Changing a nanobody against the anti-sigma F factor antagonist

The target is the anti-sigma F factor antagonist from Thermoanaerobacteraceae: MGAKFSKKDSTLVVKIEGELDHHEAERVKRAIDEEYEKKSCKNMIFELKNLTFMDSSGIGVIIGRYKKVKNNGGKVAIVNANQHLKKVIEVSGLLRIIKCYNSLEEAIKDM

The binder starts as this nanobody, numbered sequentially along its chain: QVQLQESGGGLVQAGGSLRLSCAASGSTFGLINTTWYRQAPGKQREWVATMFVSGNKYYASSVEGRFTLSRDNAKNTVYLQMNSLKPEDTAVYYCNLEIRGVDYWGQGTQVTVSS

Structure prediction before any mutation:
């Protein structure tokens, strides 16, 4: 449970697994921010293939990272969310600010 | 052209409360996404809370449970109620509106929380 990171060009790929909720939100936020700054990234992609649950605290982690990346001149995307998480993302309003893709490759092309 | 005016900042003791206001003028109002940011001296500007057009509200983990967003559509005003304030909440607070991809910012209002 937690976040794993990889980098493609100037894009940080954040793989979040398990649950992203009130208990995990602050730790995941700090890990993402540390890695994004350490690697001097511009863009960010949330890879959600193995994310099983997300509540309002999890949505807040994503919004906060979107605002941080946008203020740094970068772009944010979400990839590989399962059907349940796609519904959560839709209801949350995130689609008004972040685009979802069906693959990492598609998201990278837009970065 | 949209103009934003923040108000409600000030000096307060730890444990106290403040209500910040963000009043918008100069545009045809539909419902818009409203975001609060804050910036402490020597630190990067940090996201605090967002209210989407739908009324859905989201908060940074550092303020969740203590801060509450609300709005008064008749006054074109969004409020940030800040309770249980801590010294680490000390910052300049900025209101931000995003309309059709364009960001509008207020000038900021200082919040100082003494220990």
């Amino acid at each position: 449970m937690g976040a794993k990171f990889s980098k493609k060009d100037s894009t940080l790929v954040v793989k979040i697994e398990g649950e992203l909720d009130h208990h995990e939100a602050e730790r995941v936020k700090r890990a993402i921010d540390e890695e994004y700054e350490k690697k001097s990234c511009k863009n960010m992609i949330f890879e959600l293939k193995n994310l099983t649950f997300m509540d309002s605290s999890g949505i807040g982690v994503i919004i906060g990272r979107y605002k941080k990346v946008k203020n740094n001149g970068g772009k944010v995307a979400i990839v590989n969310a399962n059907q349940h998480l796609k519904k959560v993302i839709e209801v949350s309003g995130l689609l008004r600010i972040i685009k979802c893709y069906n693959s990492l490759e598609e998201a990278i092309k837009d970065m | 052209q949209v103009q934003l005016q923040e108000s409600g900042g000030g000096l307060v003791q730890a444990g106290g409360s403040l209500r910040l206001s963000c009043a918008a003028s100069g545009s045809t109002f539909g419902l818009i996404n409203t975001t609060w940011y804050r910036q402490a001296p020597g630190k990067q500007r940090e996201w605090v809370a967002t209210m989407f057009v739908s009324g859905n509200k989201y908060y940074a983990s550092s303020v969740e449970g203590r801060f509450t967003l609300s709005r008064d559509n008749a006054k074109n005003t969004v409020y940030l109620q800040m309770n249980s304030l801590k010294p680490e909440d000390t910052a300049v607070y900025y209101c931000n509106l995003e309309i059709r991809g364009v960001d509008y910012w207020g000038q900021g209002t200082q919040v100082t929380v003494s220990s």

All structures and binding outcomes here are computed predictions, with no measurements behind them.

Q: In the starting design, our first template, Thr35 hydrogen-bonds to target Lys67. Binder Tyr58 rests against target Ser56, Ile59, Ile63 and Ser92, and hydrogen-bonds to the Ser92 backbone. Can T35L with Y58H be regarded as beneficial?

A: No, it is predicted to be highly detrimental, and no reliable complex emerges. Leucine's side chain cannot hydrogen-bond and histidine offers a smaller ring, so either change could be responsible.

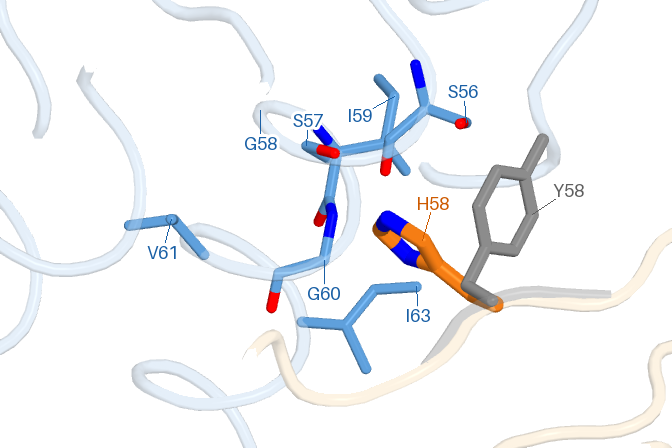
Y58H near target Ser56, Ile59 and Ile63, with the old side chain gray, the new one orange and the target blue. Each close-up shows one of several predicted models, with close polar atoms joined by dashes; the discussion ignores those that don't recur across predictions.

Q: Binder Phe52 covers target Ile63, Gly93 and Ile97, next to the patch under binder Tyr58. Is the interaction likely to be reinforced by F52Y and Y58A?

A: No, it is predicted to be badly undermined, with no clear binding position. Alanine removes one ring, while the other gains a hydroxyl that may suit its greasy surroundings poorly.

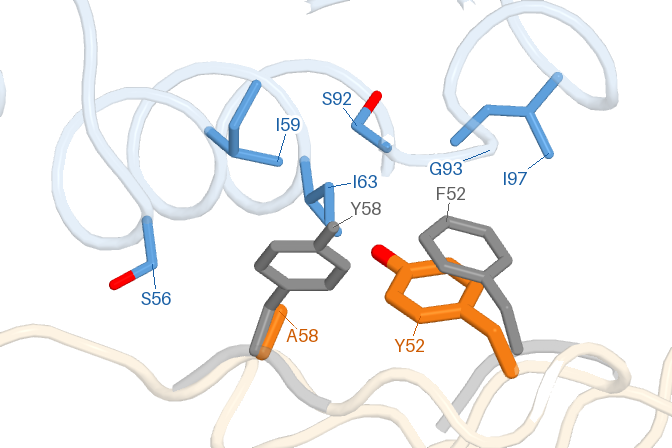
F52Y and Y58A beside target Ile59, Ile63 and Ile97.

Q: Binder Val53, next to Phe52, grazes target Arg96. Does combining F52L, V53T and Y58F improve binding?

A: No, predicted binding is far worse, and the mutant cannot be placed reliably. Hydrophobicity alone may be insufficient: leucine lacks the flat ring, and phenylalanine lacks the hydroxyl that can bond to target Ser92.

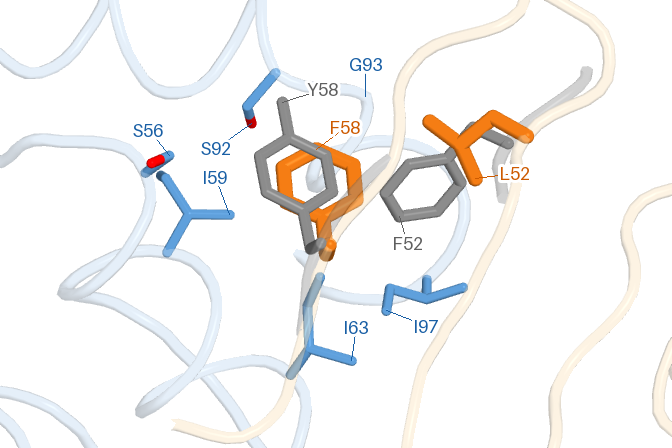
F52L and Y58F near target Ile63, Ser92 and Ile97.

Q: Binder Asn56 hydrogen-bonds to the backbone of target Val91, and binder Tyr59 brushes target Gly60. Do N56H and Y59F reduce affinity?

A: No, predicted affinity seems steady. Histidine keeps the backbone bond and leans on target Val91, while binder Phe59 makes no lasting contact. Little seems to be lost, and the template stays.

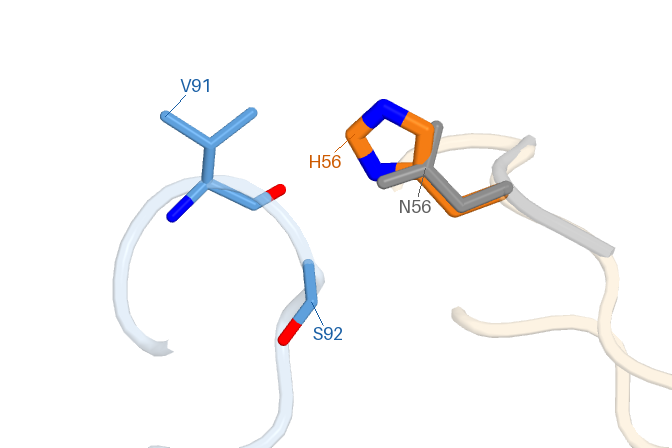
N56H beside target Val91 and Ser92.

Q: Binder Thr50 lightly touches target Lys67 and Ile63, sharing the latter with binder Tyr58. True or false: T50L with Y58L would cost some binding.

A: True, much of the predicted binding is lost, leaving no dependable complex. Leucine might crowd position 50, and at 58 it supplies neither ring nor hydroxyl.

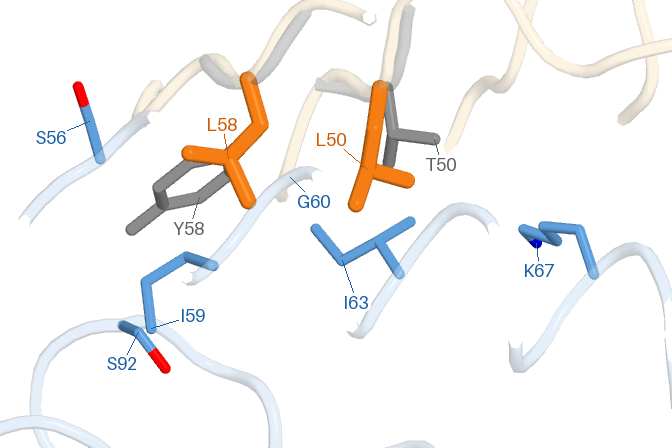
T50L and Y58L near target Ile63, Lys67 and Ser92.

Q: Binder Glu98 forms a salt bridge with target Lys70, and binder Tyr58 bonds to target Ser92. How do Y58T and E98F alter the interaction?

A: It is greatly diminished in the prediction, and placement is uncertain. Threonine's hydroxyl probably lacks tyrosine's reach, and phenylalanine cannot form a salt bridge.

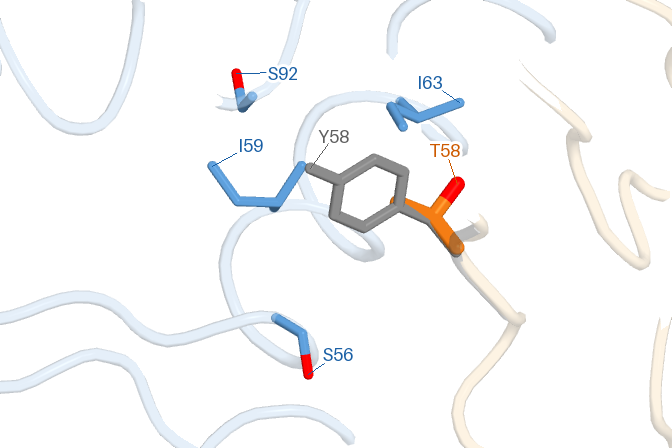
Y58T beside target Ser56, Ile59, Ile63 and Ser92.

Q: Binder Ser54 has no stable contact, but lies between Phe52 and Asn56, which meet target Ile97 and Val91 respectively. Can F52V, S54D and N56P together be considered beneficial?

A: No, they are predicted to be very harmful, with no convincing complex. Valine probably covers less of the hydrophobic patch, and proline may distort the CDR2 loop while losing a hydrogen bond.

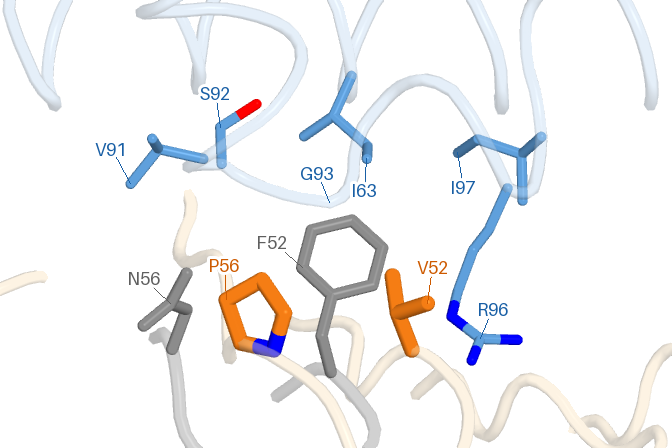
F52V and N56P near target Ile63, Val91 and Ile97.

Q: Binder Asn96 skims target Lys67, the partner of binder Thr35, while binder Phe52 meets target Gly93. Are T35I, F52W and N96Y likely to reinforce the interaction?

A: No, they are expected to undermine it severely, and no arrangement is trustworthy. All three side chains grow, so crowding is plausible.

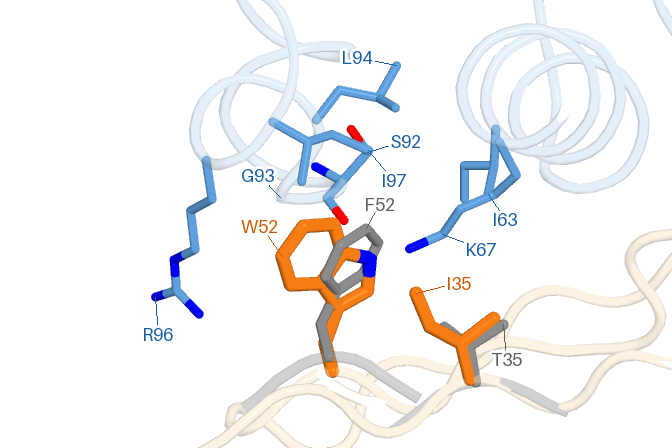
F52W and T35I near target Ile63, Lys67 and Gly93.

Q: T35Q and N96T alter the same two neighbors of target Lys67, and S54N alters a residue without a partner. Does this mutant bind better?

A: No, modelled binding is far worse, with no settled position. Both aromatic rings remain, suggesting that side-chain shape around the lysine matters even when the replacements are polar.

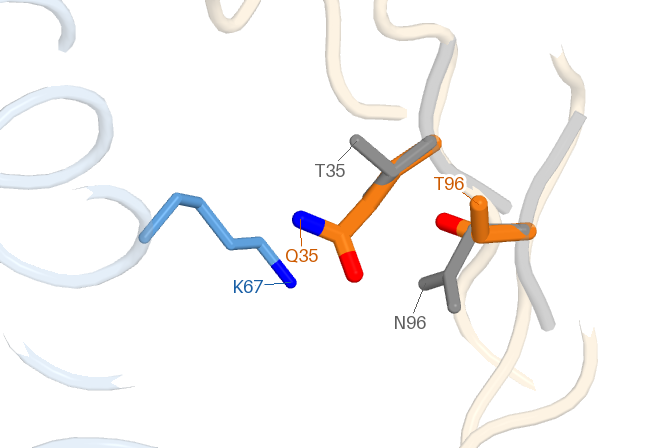
T35Q and N96T beside target Lys67.

Q: F52Y changes the ring on target Ile63 and Ile97, and N56H the link to target Val91. Does the pair reduce affinity?

A: Yes, predicted affinity falls sharply, and the complex becomes uncertain. Since N56H is tolerated alongside Y59F, suspicion falls on F52Y. Burying an extra hydroxyl against hydrophobic residues can be costly.

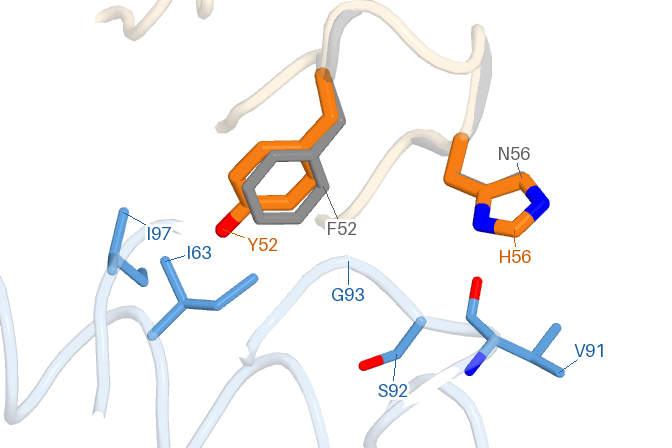
F52Y and N56H near target Ile63, Val91 and Ile97.

Q: True or false: T35R and Y58H, which replace the hydrogen-bond partners of target Lys67 and Ser92, would cost binding.

A: True, the predicted loss is large, with no reliable fit. Arginine may repel the lysine, but uncharged replacements also appear in poor mutants, so losing the small threonine may matter more. Y58H remains a suspect too.

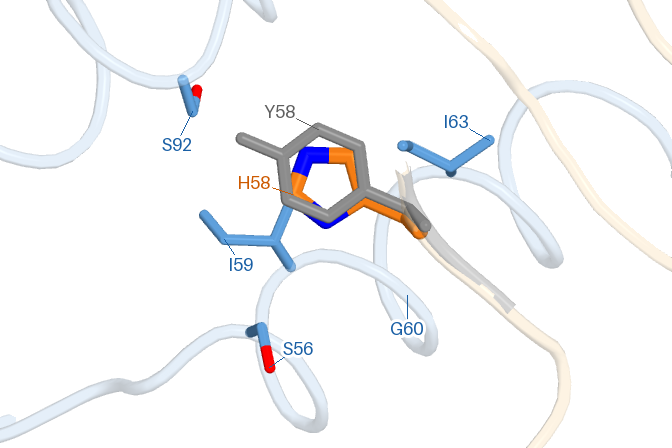
Y58H near target Ile59, Ile63 and Ser92.

Q: Binder Asn33 and Thr34, in the CDR1 loop, have no persistent target contacts. How do N33T and T34M alter the interaction?

A: The predicted interaction is enhanced, and this mutant becomes the template. Neither new residue steadily touches the target, so contacts do not explain the gain.

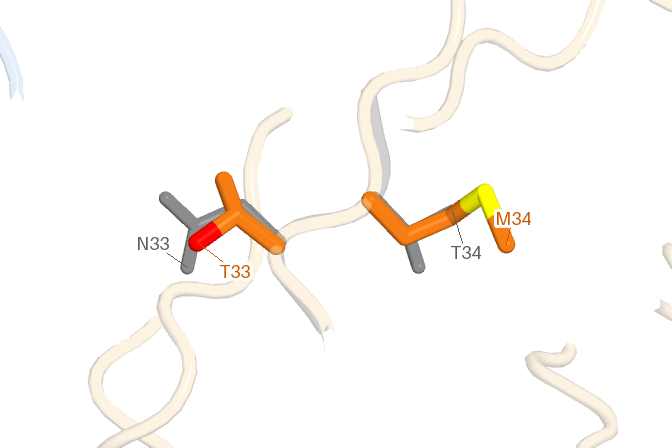
N33T and T34M, with no target residue close enough to draw.

Q: Binder Thr28 and Leu31 in CDR1, and Arg100 in CDR3, also lack lasting contacts. Can T28I, L31V and R100K be regarded as beneficial?

A: Yes, the predicted benefit is large, and all three join the template. None engages the target itself. Elsewhere, binder Ile32 now meets target Arg96, binder Thr50 settles against target Ile63, and the hydrogen bond to target Lys67 passes from binder Thr35 to Thr33. The loops may be seated better, though no single change can be credited.

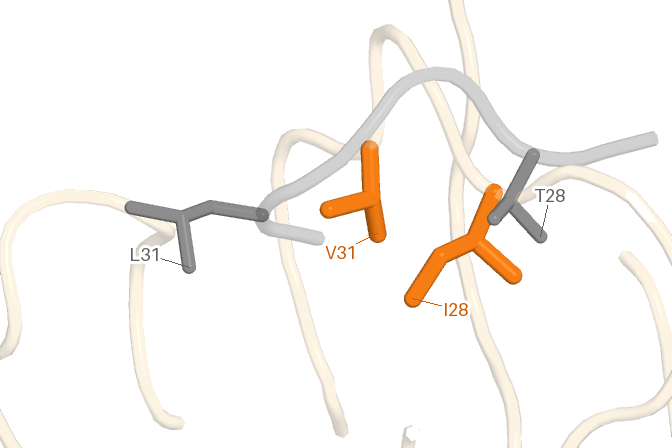
L31V and T28I, with no target residue within drawing range.

Q: Binder Phe52 and Val53 now both press on target Arg96, and the ring still covers its hydrophobic patch. Are F52V and V53T likely to reinforce the interaction?

A: No, the modelled interaction is heavily undermined, leaving no credible complex. Valine probably cannot fill the ring's space, and threonine makes its neighbor more polar.

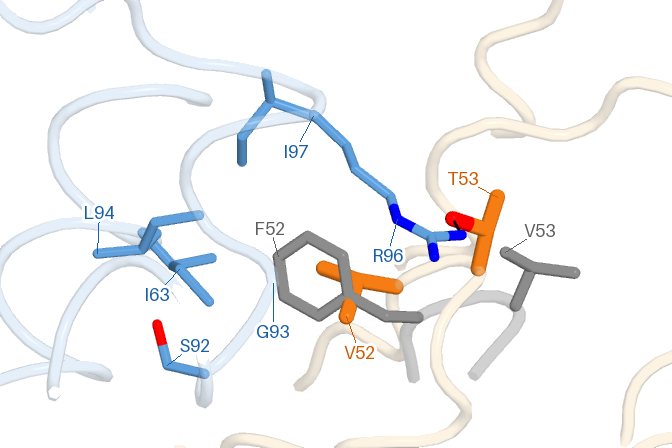
F52V and V53T near target Ile63, Arg96 and Ile97.

Q: Binder Thr35 still lies against target Lys67, and binder Tyr58 keeps its original contacts. Does T35R with Y58S improve binding?

A: No, predicted binding is far worse, and the nanobody sits differently. Its Arg35 touches target Lys42 and bonds to the backbone of target Gly73, while its Ser58 only grazes target Lys70. These contacts apparently cannot replace the original fit.

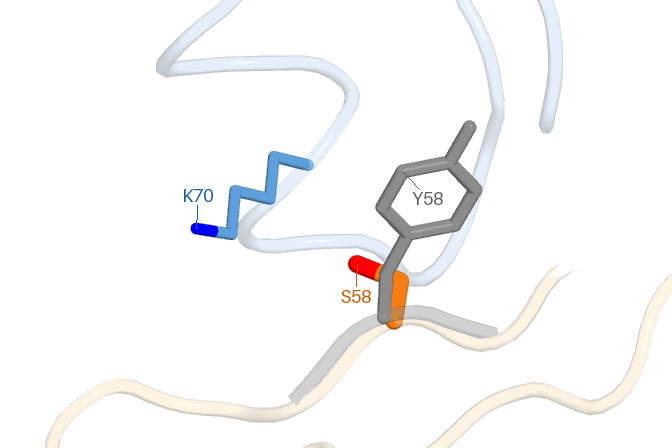
Y58S beside target Lys70.

Q: Binder Glu98 now hydrogen-bonds to target Tyr66 and forms a salt bridge with target Lys67, while binder Tyr58 holds target Ser92. Do Y58F and E98R reduce affinity?

A: Yes, computed affinity drops steeply, and placement is unreliable. The lost hydroxyl and a positive charge facing lysine are both plausible causes.

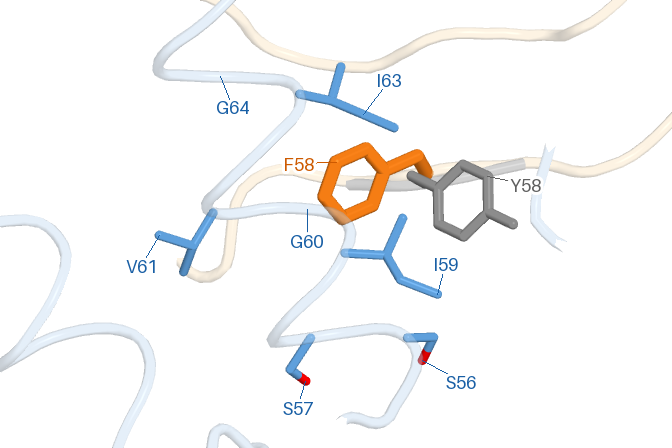
Y58F near target Ser56, Ile59 and Ile63.

Q: Binder Thr33 bonds to target Lys67, binder Val53 rests on target Arg96, and binder Ser54 has no regular partner. True or false: T33M, V53T and S54P would cost binding.

A: True, predicted binding falls greatly despite new contacts. Binder Met33 touches target Tyr66, Lys67 and Ile97, and binder Asn96 bonds to that lysine. Target Arg96 bonds to the backbone of binder Thr53 and brushes binder Pro54, but parts from binder Phe52. Binder Glu64 also loses its bond to target Ser57. Those losses, or strain from proline, may outweigh the additions.

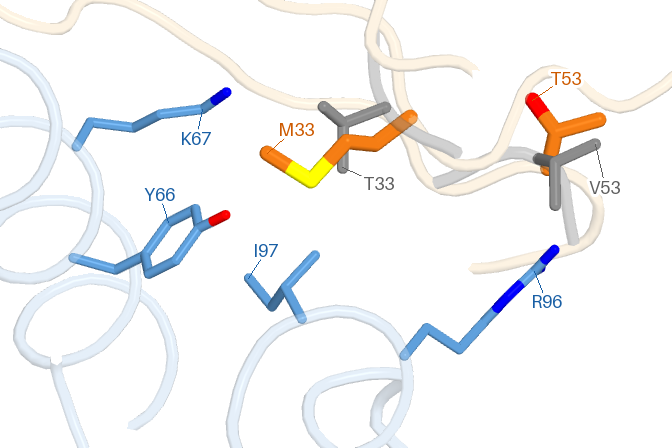
T33M and V53T near target Tyr66, Lys67, Arg96 and Ile97.

Q: Binder Phe29 has no sustained contact, while the backbone of binder Gly101 hydrogen-bonds to target Lys70. How do F29R and G101P alter the interaction?

A: It is predicted to be enhanced, and both changes enter the template, although neither new residue holds the target. Binder Thr35 regains its bond to target Lys67, binder Glu98 nestles against target Tyr66, and binder Trp105 reaches target Asn71. Proline may stiffen CDR3 usefully, but its effect cannot be separated from that of F29R.

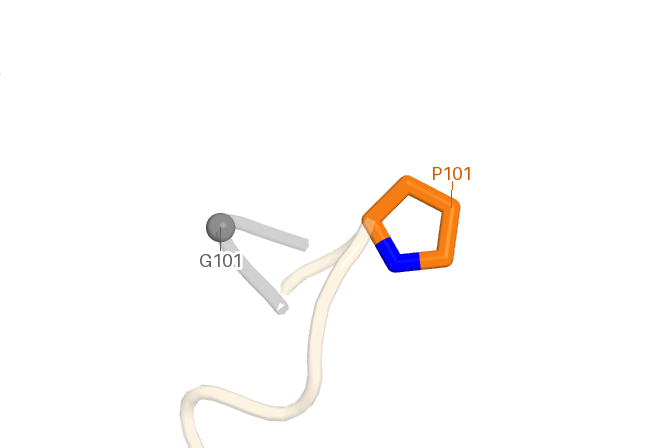
G101P, with no target residue near enough to show.

Q: Binder Val53 now only skims target Arg96, and binder Tyr59 has no firm contact. Can V53I with Y59F be regarded as beneficial?

A: No, it is predicted to be inconsequential, so the template stays. Isoleucine skims the same arginine and phenylalanine remains unengaged, probably explaining the tolerance. Binder Glu98 gains contact with target Lys70 without evident benefit.

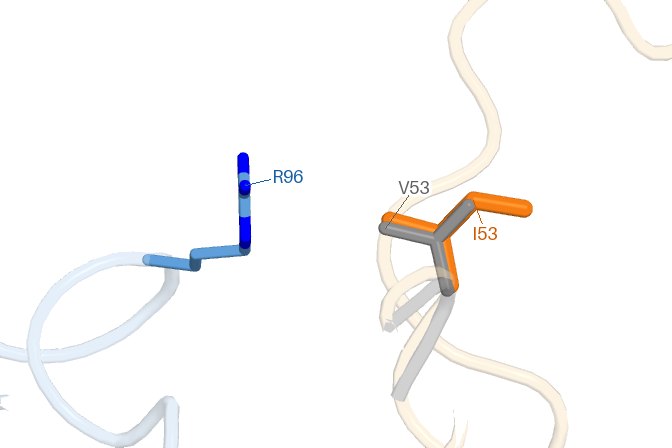
V53I beside target Arg96.

The best design overall carries T28I, F29R, L31V, N33T, T34M, R100K and G101P. Its interface is confidently modelled, and it is predicted to bind far better than the starting design: QVQLQESGGGLVQAGGSLRLSCAASGSIRGVITMTWYRQAPGKQREWVATMFVSGNKYYASSVEGRFTLSRDNAKNTVYLQMNSLKPEDTAVYYCNLEIKPVDYWGQGTQVTVSS

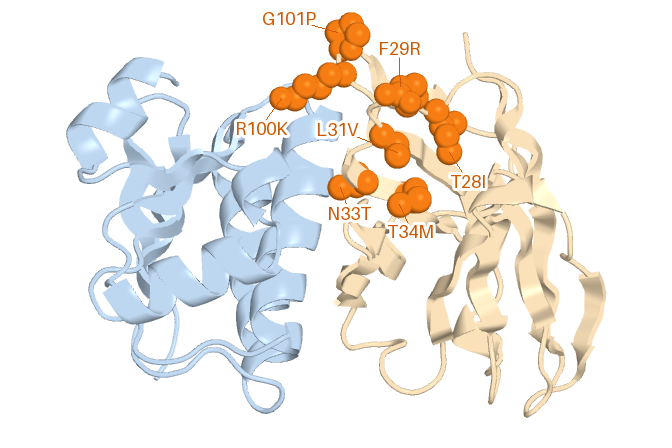
The final complex, with the target pale blue, the binder pale orange and side chains that differ from the start as orange spheres.

So what does this target want? The predictions favor aromatic binder residues around target Ile63: Trp47, Phe52 and Tyr58. Position 52 appears to need a nonpolar ring of phenylalanine's size, and position 58 a ring with a hydroxyl that reaches the target Ser92 backbone. Every mutant replacing either fares far worse, although each also carries other changes. Binder Trp47 is supported by its contacts alone, since it is never changed.

Around target Lys67, the predictions favor small hydrogen-bonding threonines at binder positions 33 and 35, with binder Tyr37 alongside. Acidic binder residues complement the lysines, Glu98 pairing with target Lys67 and Asp103 with target Lys70.

The modelled results argue against enlarging binder Thr35, removing the acid at 98, or reshaping the rings at 52 and 58. They favor keeping that core and varying the surrounding CDR1 and CDR3 residues, where groups of changes can help without touching the target themselves.